# Shaping a minibinder for an HNH endonuclease

A phenylalanine sits on one strand of our target, an HNH endonuclease, with a tryptophan and a pair of valines nearby and several glutamates farther along the site. Facing it is an 82-residue minibinder. Nobody has measured binding here: every structure and outcome is a computed prediction.

Target sequence: MKKEDRLKIYRKYDGHCAYCGKSIEYKDMQVDHLVPKNRGCYSRWSDKEGKFVVSHGDDSMENYMPSCRSCNLRKRDMSLEQFRSEITRQAKGLLNGKASFQVKMSLAYGLIEEHFDRQIEFYFEKFK

Starting binder: NEPRYDPKQVRRLVASAAEVVAMRSPPGEVTAERQVRIMNAAMERYRELPDDAGTISASQFYEIMDEGLAANGLPPYAAYLQ

Predicted starting complex, target first:
């Protein structure tokens, strides 16, 4: 990948991870495919057409996303909706019958709260 | 006191629901093309709902999703949540 293209990707969301929104150093940025290249067709919303369309992953700037290492590793070649669903699933798994004492205490004393009715919204979806 | 969803949230919920349907269906039964048909059918129904400040309720979301599934010969969304 050309250095100038890598810099354009980095600036897409002001040096933040497209997904979790954490500030990332340019040297540590991972480049993710929003729509994965390696697994055939996916669906996506098309603003131009005002409907969902079948899509393929490609090497366009539109499909390149700046990512922290953690989000890149967790998303891998998942579709965006698979990744969104996985985050919620993992969080719910903390509370099944094997929740750690730390999690149980934090909930019991109101130091953390459950908000599983929330829809996961990625940083890039909020970014203007 | 149900959650309410704006148009961007509705699109994401419809997409997430279609992914659940695909994951809970036999392999190959709900392809990307079929997902697009289900989702667009749901979105057409969404556009027909009464506009309440551009939002819909959770109950209305399940209604449009069920109609999108039915238009494509599939069971109601609840069948995939077991």
């Amino acid at each position: 990948m050309k250095k100038e293209d890598r810099l354009k990707i980095y600036r897409k969301y002001d040096g933040h991870c497209a997904y979790c929104g954490k500030s990332i150093e340019y040297k540590d940025m991972q480049v993710d495919h929003l729509v994965p290249k390696n697994r055939g067709c996916y669906s996506r919303w098309s603003d131009k057409e005002g409907k969902f369309v079948v899509s393929h992953g490609d090497d366009s700037m539109e499909n390149y996303m700046p990512s922290c290492r953690s989000c890149n590793l967790r998303k891998r070649d998942m579709s965006l909706e698979q990744f969104r669903s996985e985050i919620t699933r993992q969080a719910k798994g903390l509370l099944n019958g094997k929740a750690s004492f730390q999690v149980k205490m934090s909930l019991a004393y109101g130091l953390i709260e459950e908000h599983f009715d929330r829809q996961i919204e990625f940083y890039f979806e909020k970014f203007k | 006191n149900e959650p309410r969803y704006d148009p961007k949230q509705v699109r994401r919920l419809v997409a997430s629901a279609a992914e659940v349907v695909a994951m809970r269906s036999p392999p190959g039964e709900v392809t990307a093309e079929r997902q697009v048909r289900i989702m667009n059918a749901a979105m057409e129904r969404y556009r027909e709902l009464p506009d309440d400040a551009g939002t819909i309720s959770a109950s209305q979301f399940y209604e449009i999703m069920d109609e999108g599934l039915a238009a494509n010969g599939l069971p109601p969304y609840a069948a995939y949540l077991q």

At the outset, the binder's second helix lies against the target's Phe52, Val53 and Val54, while its first helix reaches the target's Trp45, Glu81 and Gln119. Each step mutates the template, meaning the best binder so far, and is judged against it.

## 1. R12E and V14F

Is the R12E/V14F variant a predicted upgrade or downgrade? A downgrade.

In the first helix, the template's Arg12 forms a salt bridge with the target's Glu121 and a hydrogen bond with its Gln119. The binder's Val14 only grazes the target's Phe52. The variant cannot be placed reliably. Charge reversal may repel that glutamate, or the new ring may crowd the interface. The starting design remains the template.

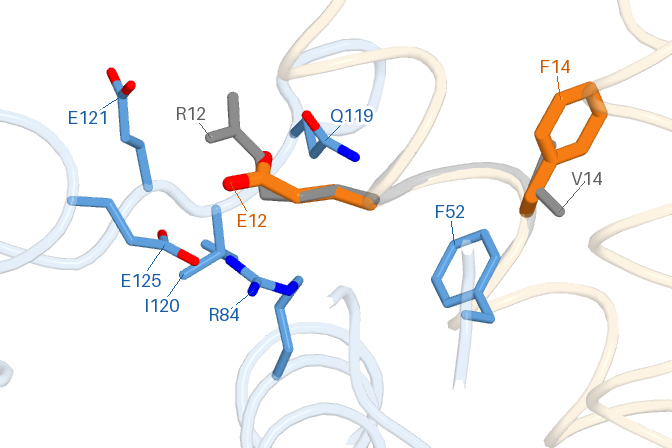
R12E and V14F laid onto the earlier pose near target Phe52, Arg84 and Glu121, with old side chains gray, new ones orange and target residues blue. In every panel, a dashed line is a polar contact in that particular model; only those that persist from model to model count as bonds in the text.

## 2. M39G

Is the M39G variant modelled as a tighter or a looser binder than the template? Tighter.

The binder's Met39, in the second helix, rests on the target's Phe52, whereas glycine hardly reaches it. Elsewhere, the binder's Glu19 gains a hydrogen bond to target Ser79, while its Arg12 and Leu13 let go of target Glu121 and Gln119. Removing bulk may let the helices settle differently, though the contacts do not clearly explain the gain. M39G is carried forward.

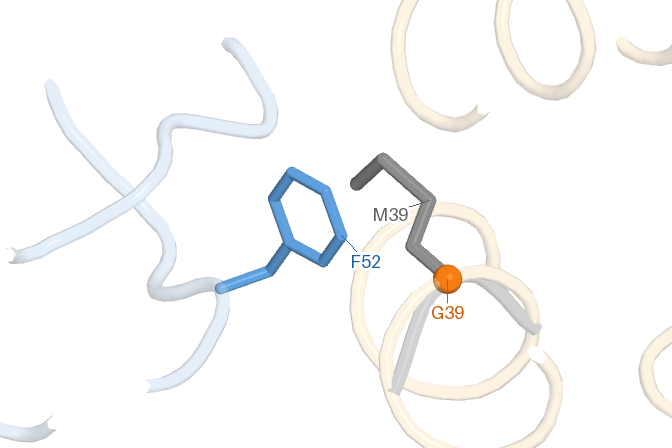
M39G beside target Phe52, with the old binder laid onto the new pose.

## 3. R11E

What does R11E do to predicted affinity? It leaves it about the same.

The binder's Arg11, in the first helix, leans on the target's Trp45. Glutamate keeps that contact and adds a hydrogen bond, but brings its negative charge near the target's Asp47. That aspartate also gains a salt bridge with the binder's Lys8. The benefits and the repulsion may cancel, and the template stays.

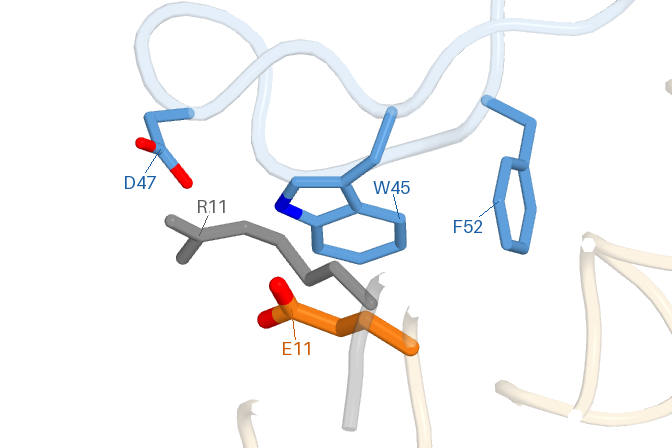
R11E with target Trp45, Asp47 and Phe52.

## 4. R11E and E19I

What affinity change is expected from R11E with E19I? A decrease.

The template's Glu19, in the first helix, hydrogen-bonds to the target's Ser79 and lies against its Glu81. Isoleucine cannot make that bond, and no dependable binding position emerges. Since R11E alone changes little, suspicion falls on E19I. Neither mutation is kept.

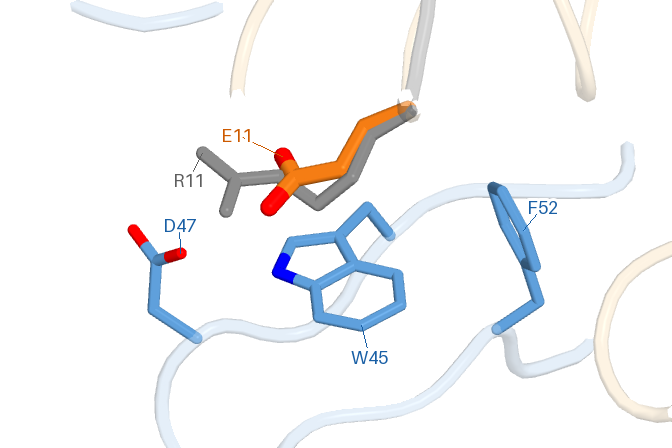
R11E laid onto the earlier pose near target Trp45 and Asp47.

## 5. R11K and S16D

What is the computed verdict on R11K with S16D? Strongly detrimental.

Lysine preserves the charge of the binder's Arg11 beside target Trp45. Aspartate replaces the binder's Ser16, a first-helix residue that hydrogen-bonds to target Glu81. The new contacts are too uncertain to read. Putting acid against acid is a plausible cause, though the mutations are not separated. The template is unchanged.

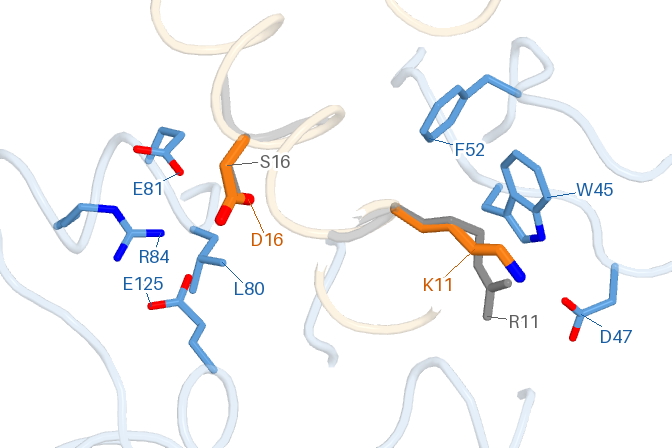
R11K and S16D laid onto the earlier pose near target Trp45, Glu81 and Arg84.

## 6. R12F and A32E

How do R12F and A32E affect modelled binding? Unfavourably.

In this template, the binder's Arg12 has no steady partner, while its Ala32, in the second helix, nestles against the target's Cys41 and Tyr42. The variant has no trustworthy fit. Glutamate may be too large or polar for the alanine's spot, but the phenylalanine could also be responsible. Both are dropped.

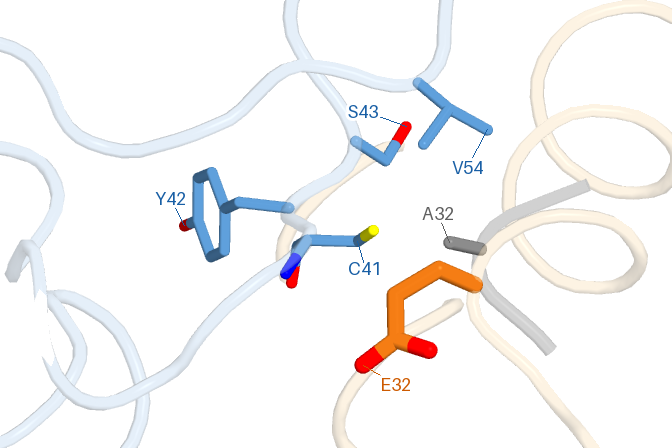
A32E with target Cys41, Tyr42 and Val54.

## 7. R11E and V20E

Do R11E and V20E amount to a predicted upgrade or downgrade? A large downgrade.

The binder's Val20, in the first helix, just brushes the target's Glu81, and the variant's placement is unresolved. With R11E roughly neutral alone, the likelier culprit is V20E, which would set another negative charge beside that glutamate. The template stands.

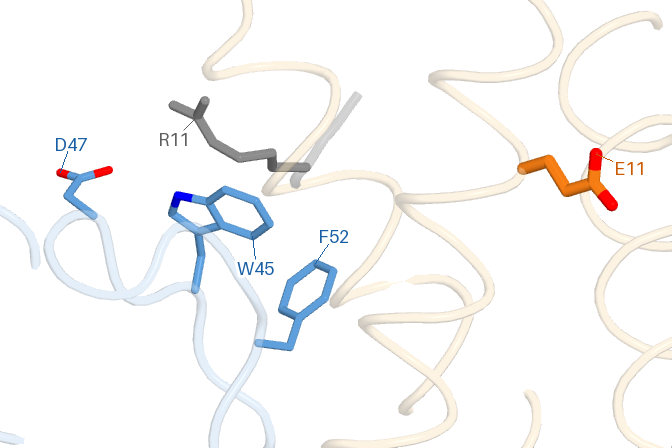
R11E laid onto the earlier pose beside target Trp45, Asp47 and Phe52.

## 8. R11Y and E33F

With R11Y and E33F, is the binder expected to hold more tightly or more loosely? More loosely.

Aromatic rings replace the binder's Arg11, against target Trp45, and its second-helix Glu33, against target Val54. Such neighbours might seem to welcome rings, yet no convincing complex forms. Either ring could be too bulky, and there are no reliable contacts to tell us which. Neither is retained.

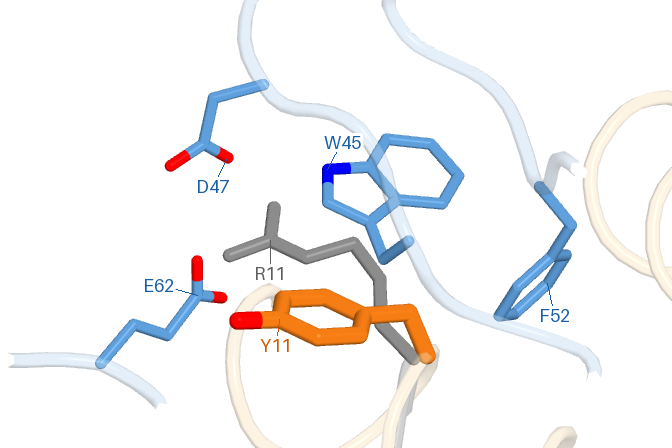
R11Y laid onto the earlier pose near target Trp45, Asp47 and Glu62.

## 9. R11V and N40E

What do R11V and N40E do to computed affinity? They reduce it.

The binder's new Val11 still meets target Trp45. Its Glu40, in the second helix, keeps the asparagine's hydrogen bond to the backbone of target Phe52 and also reaches target Lys51. However, the binder's Ala15 loses touch with that phenylalanine, and its Arg47 loses a hydrogen bond to the backbone of target Gly50. The longer side chain at position 40 may shift the fit, although R11V could contribute. The template stays.

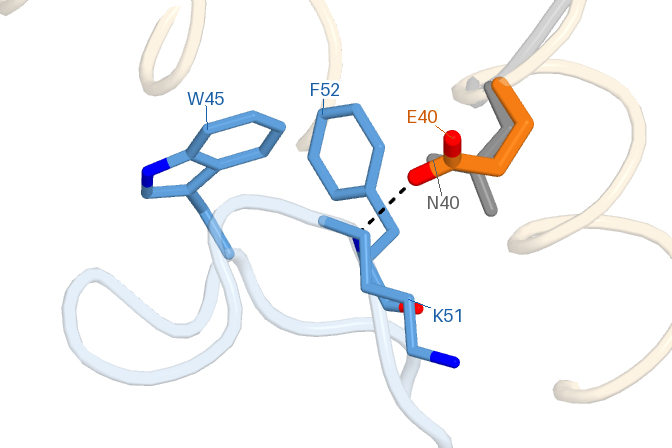
N40E near target Lys51 and Phe52, with the old binder laid onto the new pose.

## 10. E19I

What change in affinity is expected from E19I alone? A decrease.

This isolates the mutation suspected in step 4, and again the binder finds no well-defined position. The template's Glu19 seems to matter for its hydrogen bond to the target's Ser79, which a branched hydrocarbon cannot supply. The glutamate stays.

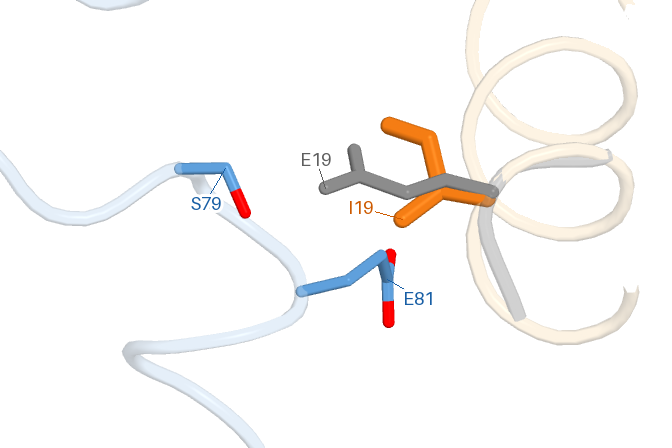
E19I laid onto the earlier pose by target Ser79 and Glu81.

## 11. S16D and G39E

What verdict does the prediction give S16D with G39E? Detrimental.

The binder's Ser16, hydrogen-bonded to target Glu81, again becomes an acid, and a long, charged side chain replaces its Gly39 beside target Phe52. The resulting arrangement is uncertain. Charge repulsion and renewed crowding are both possible. Both S16D variants fare poorly, but neither tests it alone. The template is unchanged.

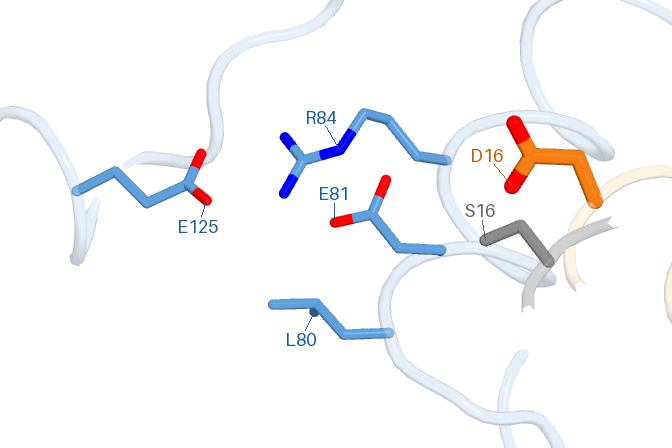
S16D with target Leu80, Glu81 and Arg84.

## 12. R12Y

How would you characterise the modelled effect of R12Y on binding? Favourable.

Where the template's Arg12 has no lasting contact, tyrosine settles against the target's Phe124 and Glu125. The binder's Asp6 also gains a salt bridge to target Lys128. The ring probably gives the first helix a foothold near the target's C-terminus. Phenylalanine here appears only alongside A32E, so we cannot tell whether the hydroxyl is needed. R12Y joins M39G in the template.

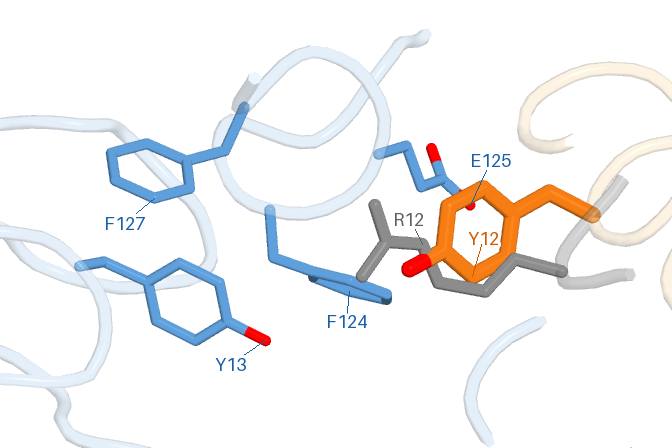
R12Y with target Tyr13, Phe124, Glu125 and Phe127.

## 13. M23R

Is M23R an upgrade or a downgrade in predicted binding? A downgrade.

The binder's Met23, in the first helix, lies across the target's Glu81 and Gln82, while arginine only skims the glutamine. New contacts appear, including a salt bridge from binder Arg11 to target Asp47. But the binder's Ser16 loses its bond to target Glu81, its Tyr12 leaves target Phe124, and its Asp6 parts from target Lys128. Methionine's snug fit seems more useful here than a positive charge, and it stays.

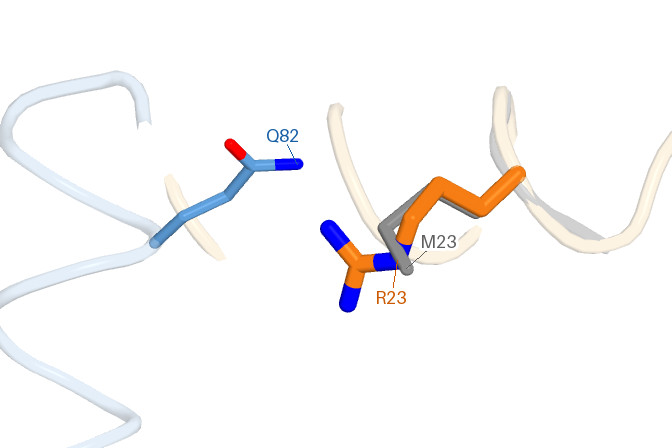
M23R beside target Gln82, with the old binder laid onto the new pose.

## 14. N40M

Should we expect N40M to bind more tightly or more loosely than the template? Much more loosely.

The binder's Met40 touches target Lys51 and Phe52 but lacks the asparagine's hydrogen bond to the latter's backbone. The binder's Ala15 also loses that phenylalanine, and its Tyr12 loses target Phe124. Glutamate keeps the bond in step 9 and that variant still slips, so both compact size and hydrogen bonding may matter. The asparagine is kept.

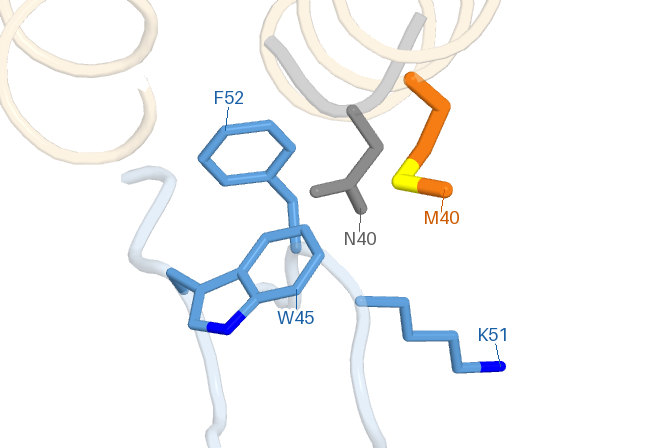
N40M with target Trp45, Lys51 and Phe52.

## 15. V20K and V36E

What do V20K and V36E do to modelled affinity? They raise it.

The binder's Val20 scarcely meets target Glu81, whereas Lys20 reaches out to hydrogen-bond with target Gln119. In the second helix, Glu36 gives up the valine's contact with target Ser43, stays against target Phe52, Val53 and Val54, and adds a hydrogen bond to the Val54 backbone. The binder's Gln9 also gains bonds to target Lys128 and the backbone of target Glu125. Longer polar side chains apparently find partners that valine cannot, though the credit cannot be divided. Both mutations enter the template.

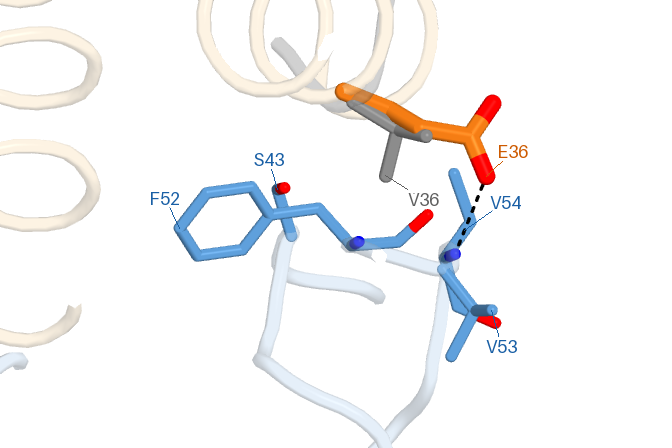
V36E with target Ser43, Phe52, Val53 and Val54.

## 16. R11L and V14I

What is the expected affinity change with R11L and V14I? A large increase.

Like their predecessors, the binder's Leu11 rests on target Trp45 and its Ile14 on target Phe52. The binder's Tyr5 gains a hydrogen bond to target Glu121, and its Gln9 one to the backbone of target Phe124, while some second-helix contacts lapse. These hydrophobic side chains may fit the aromatic rings more closely, but the contacts do not explain the size of the gain. Valine at 11 does not improve the step 9 variant, so hydrophobicity alone is no guarantee. The pair is carried forward.

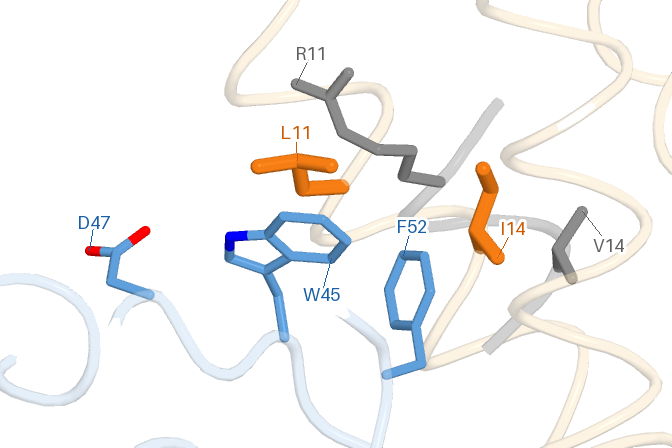
R11L and V14I with target Trp45, Asp47 and Phe52.

## 17. E19Y

What is the predicted verdict on E19Y? Strongly detrimental.

The template's Glu19 fits against the target's Tyr42 and Glu81 while hydrogen-bonding to its Ser79. With tyrosine, no reliable complex emerges. Its hydroxyl can hydrogen-bond, but the rigid ring probably cannot put it in the same place. As with isoleucine, losing the flexible acid appears costly. The template stands.

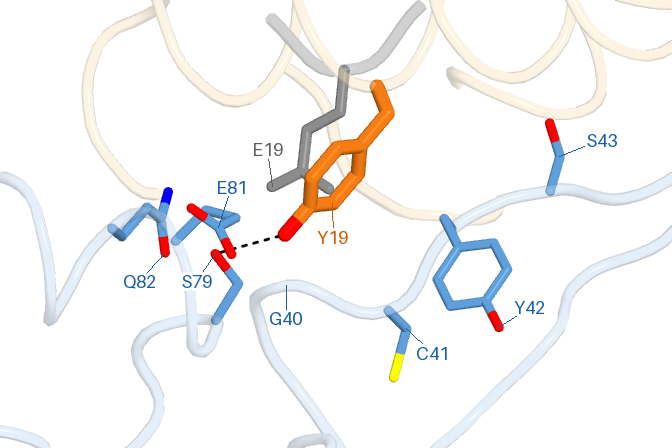
E19Y laid onto the earlier pose near target Tyr42, Ser79 and Glu81.

## The resulting design

The best design comes from step 16 and carries R11L, R12Y, V14I, V20K, V36E and M39G. It is predicted to bind far better than the starting design, with a confidently modelled interface.

Final binder: NEPRYDPKQVLYLIASAAEKVAMRSPPGEVTAERQERIGNAAMERYRELPDDAGTISASQFYEIMDEGLAANGLPPYAAYLQ

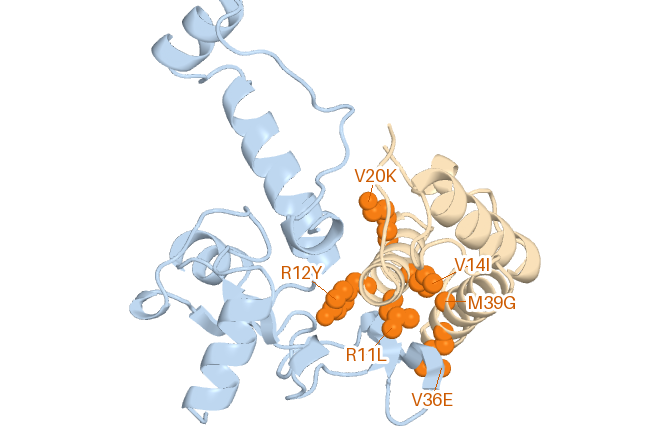
The whole final complex, with the target pale blue, the binder pale orange and side chains that differ from the start as orange spheres.

## What this target wants

The predictions favour hydrophobic cover for the target's Trp45 and Phe52, supplied by the binder's Leu11, Ile14, Ala15 and Met43, with glycine at 39. They also favour tyrosine at binder position 12, which ends up among target Leu34, Met65 and Phe124 and hydrogen-bonds to the backbone of target Glu62.

Along the target's strand, the preferred binder residues bond to backbone: Asn40 to target Phe52, and Glu36 to target Val54. Around the target's Glu81, the binder does best with Ser16 as a hydrogen-bond partner, Lys20 forming a salt bridge in the final model, Met23 lying alongside, and Glu19 reaching target Ser79.

The predictions argue against isoleucine or tyrosine at binder position 19, arginine at 23 and longer side chains at 40. New acids at 16 or 20 also look unwise, though that evidence comes from paired mutations, as does the support for Leu11, Ile14, Lys20 and Glu36.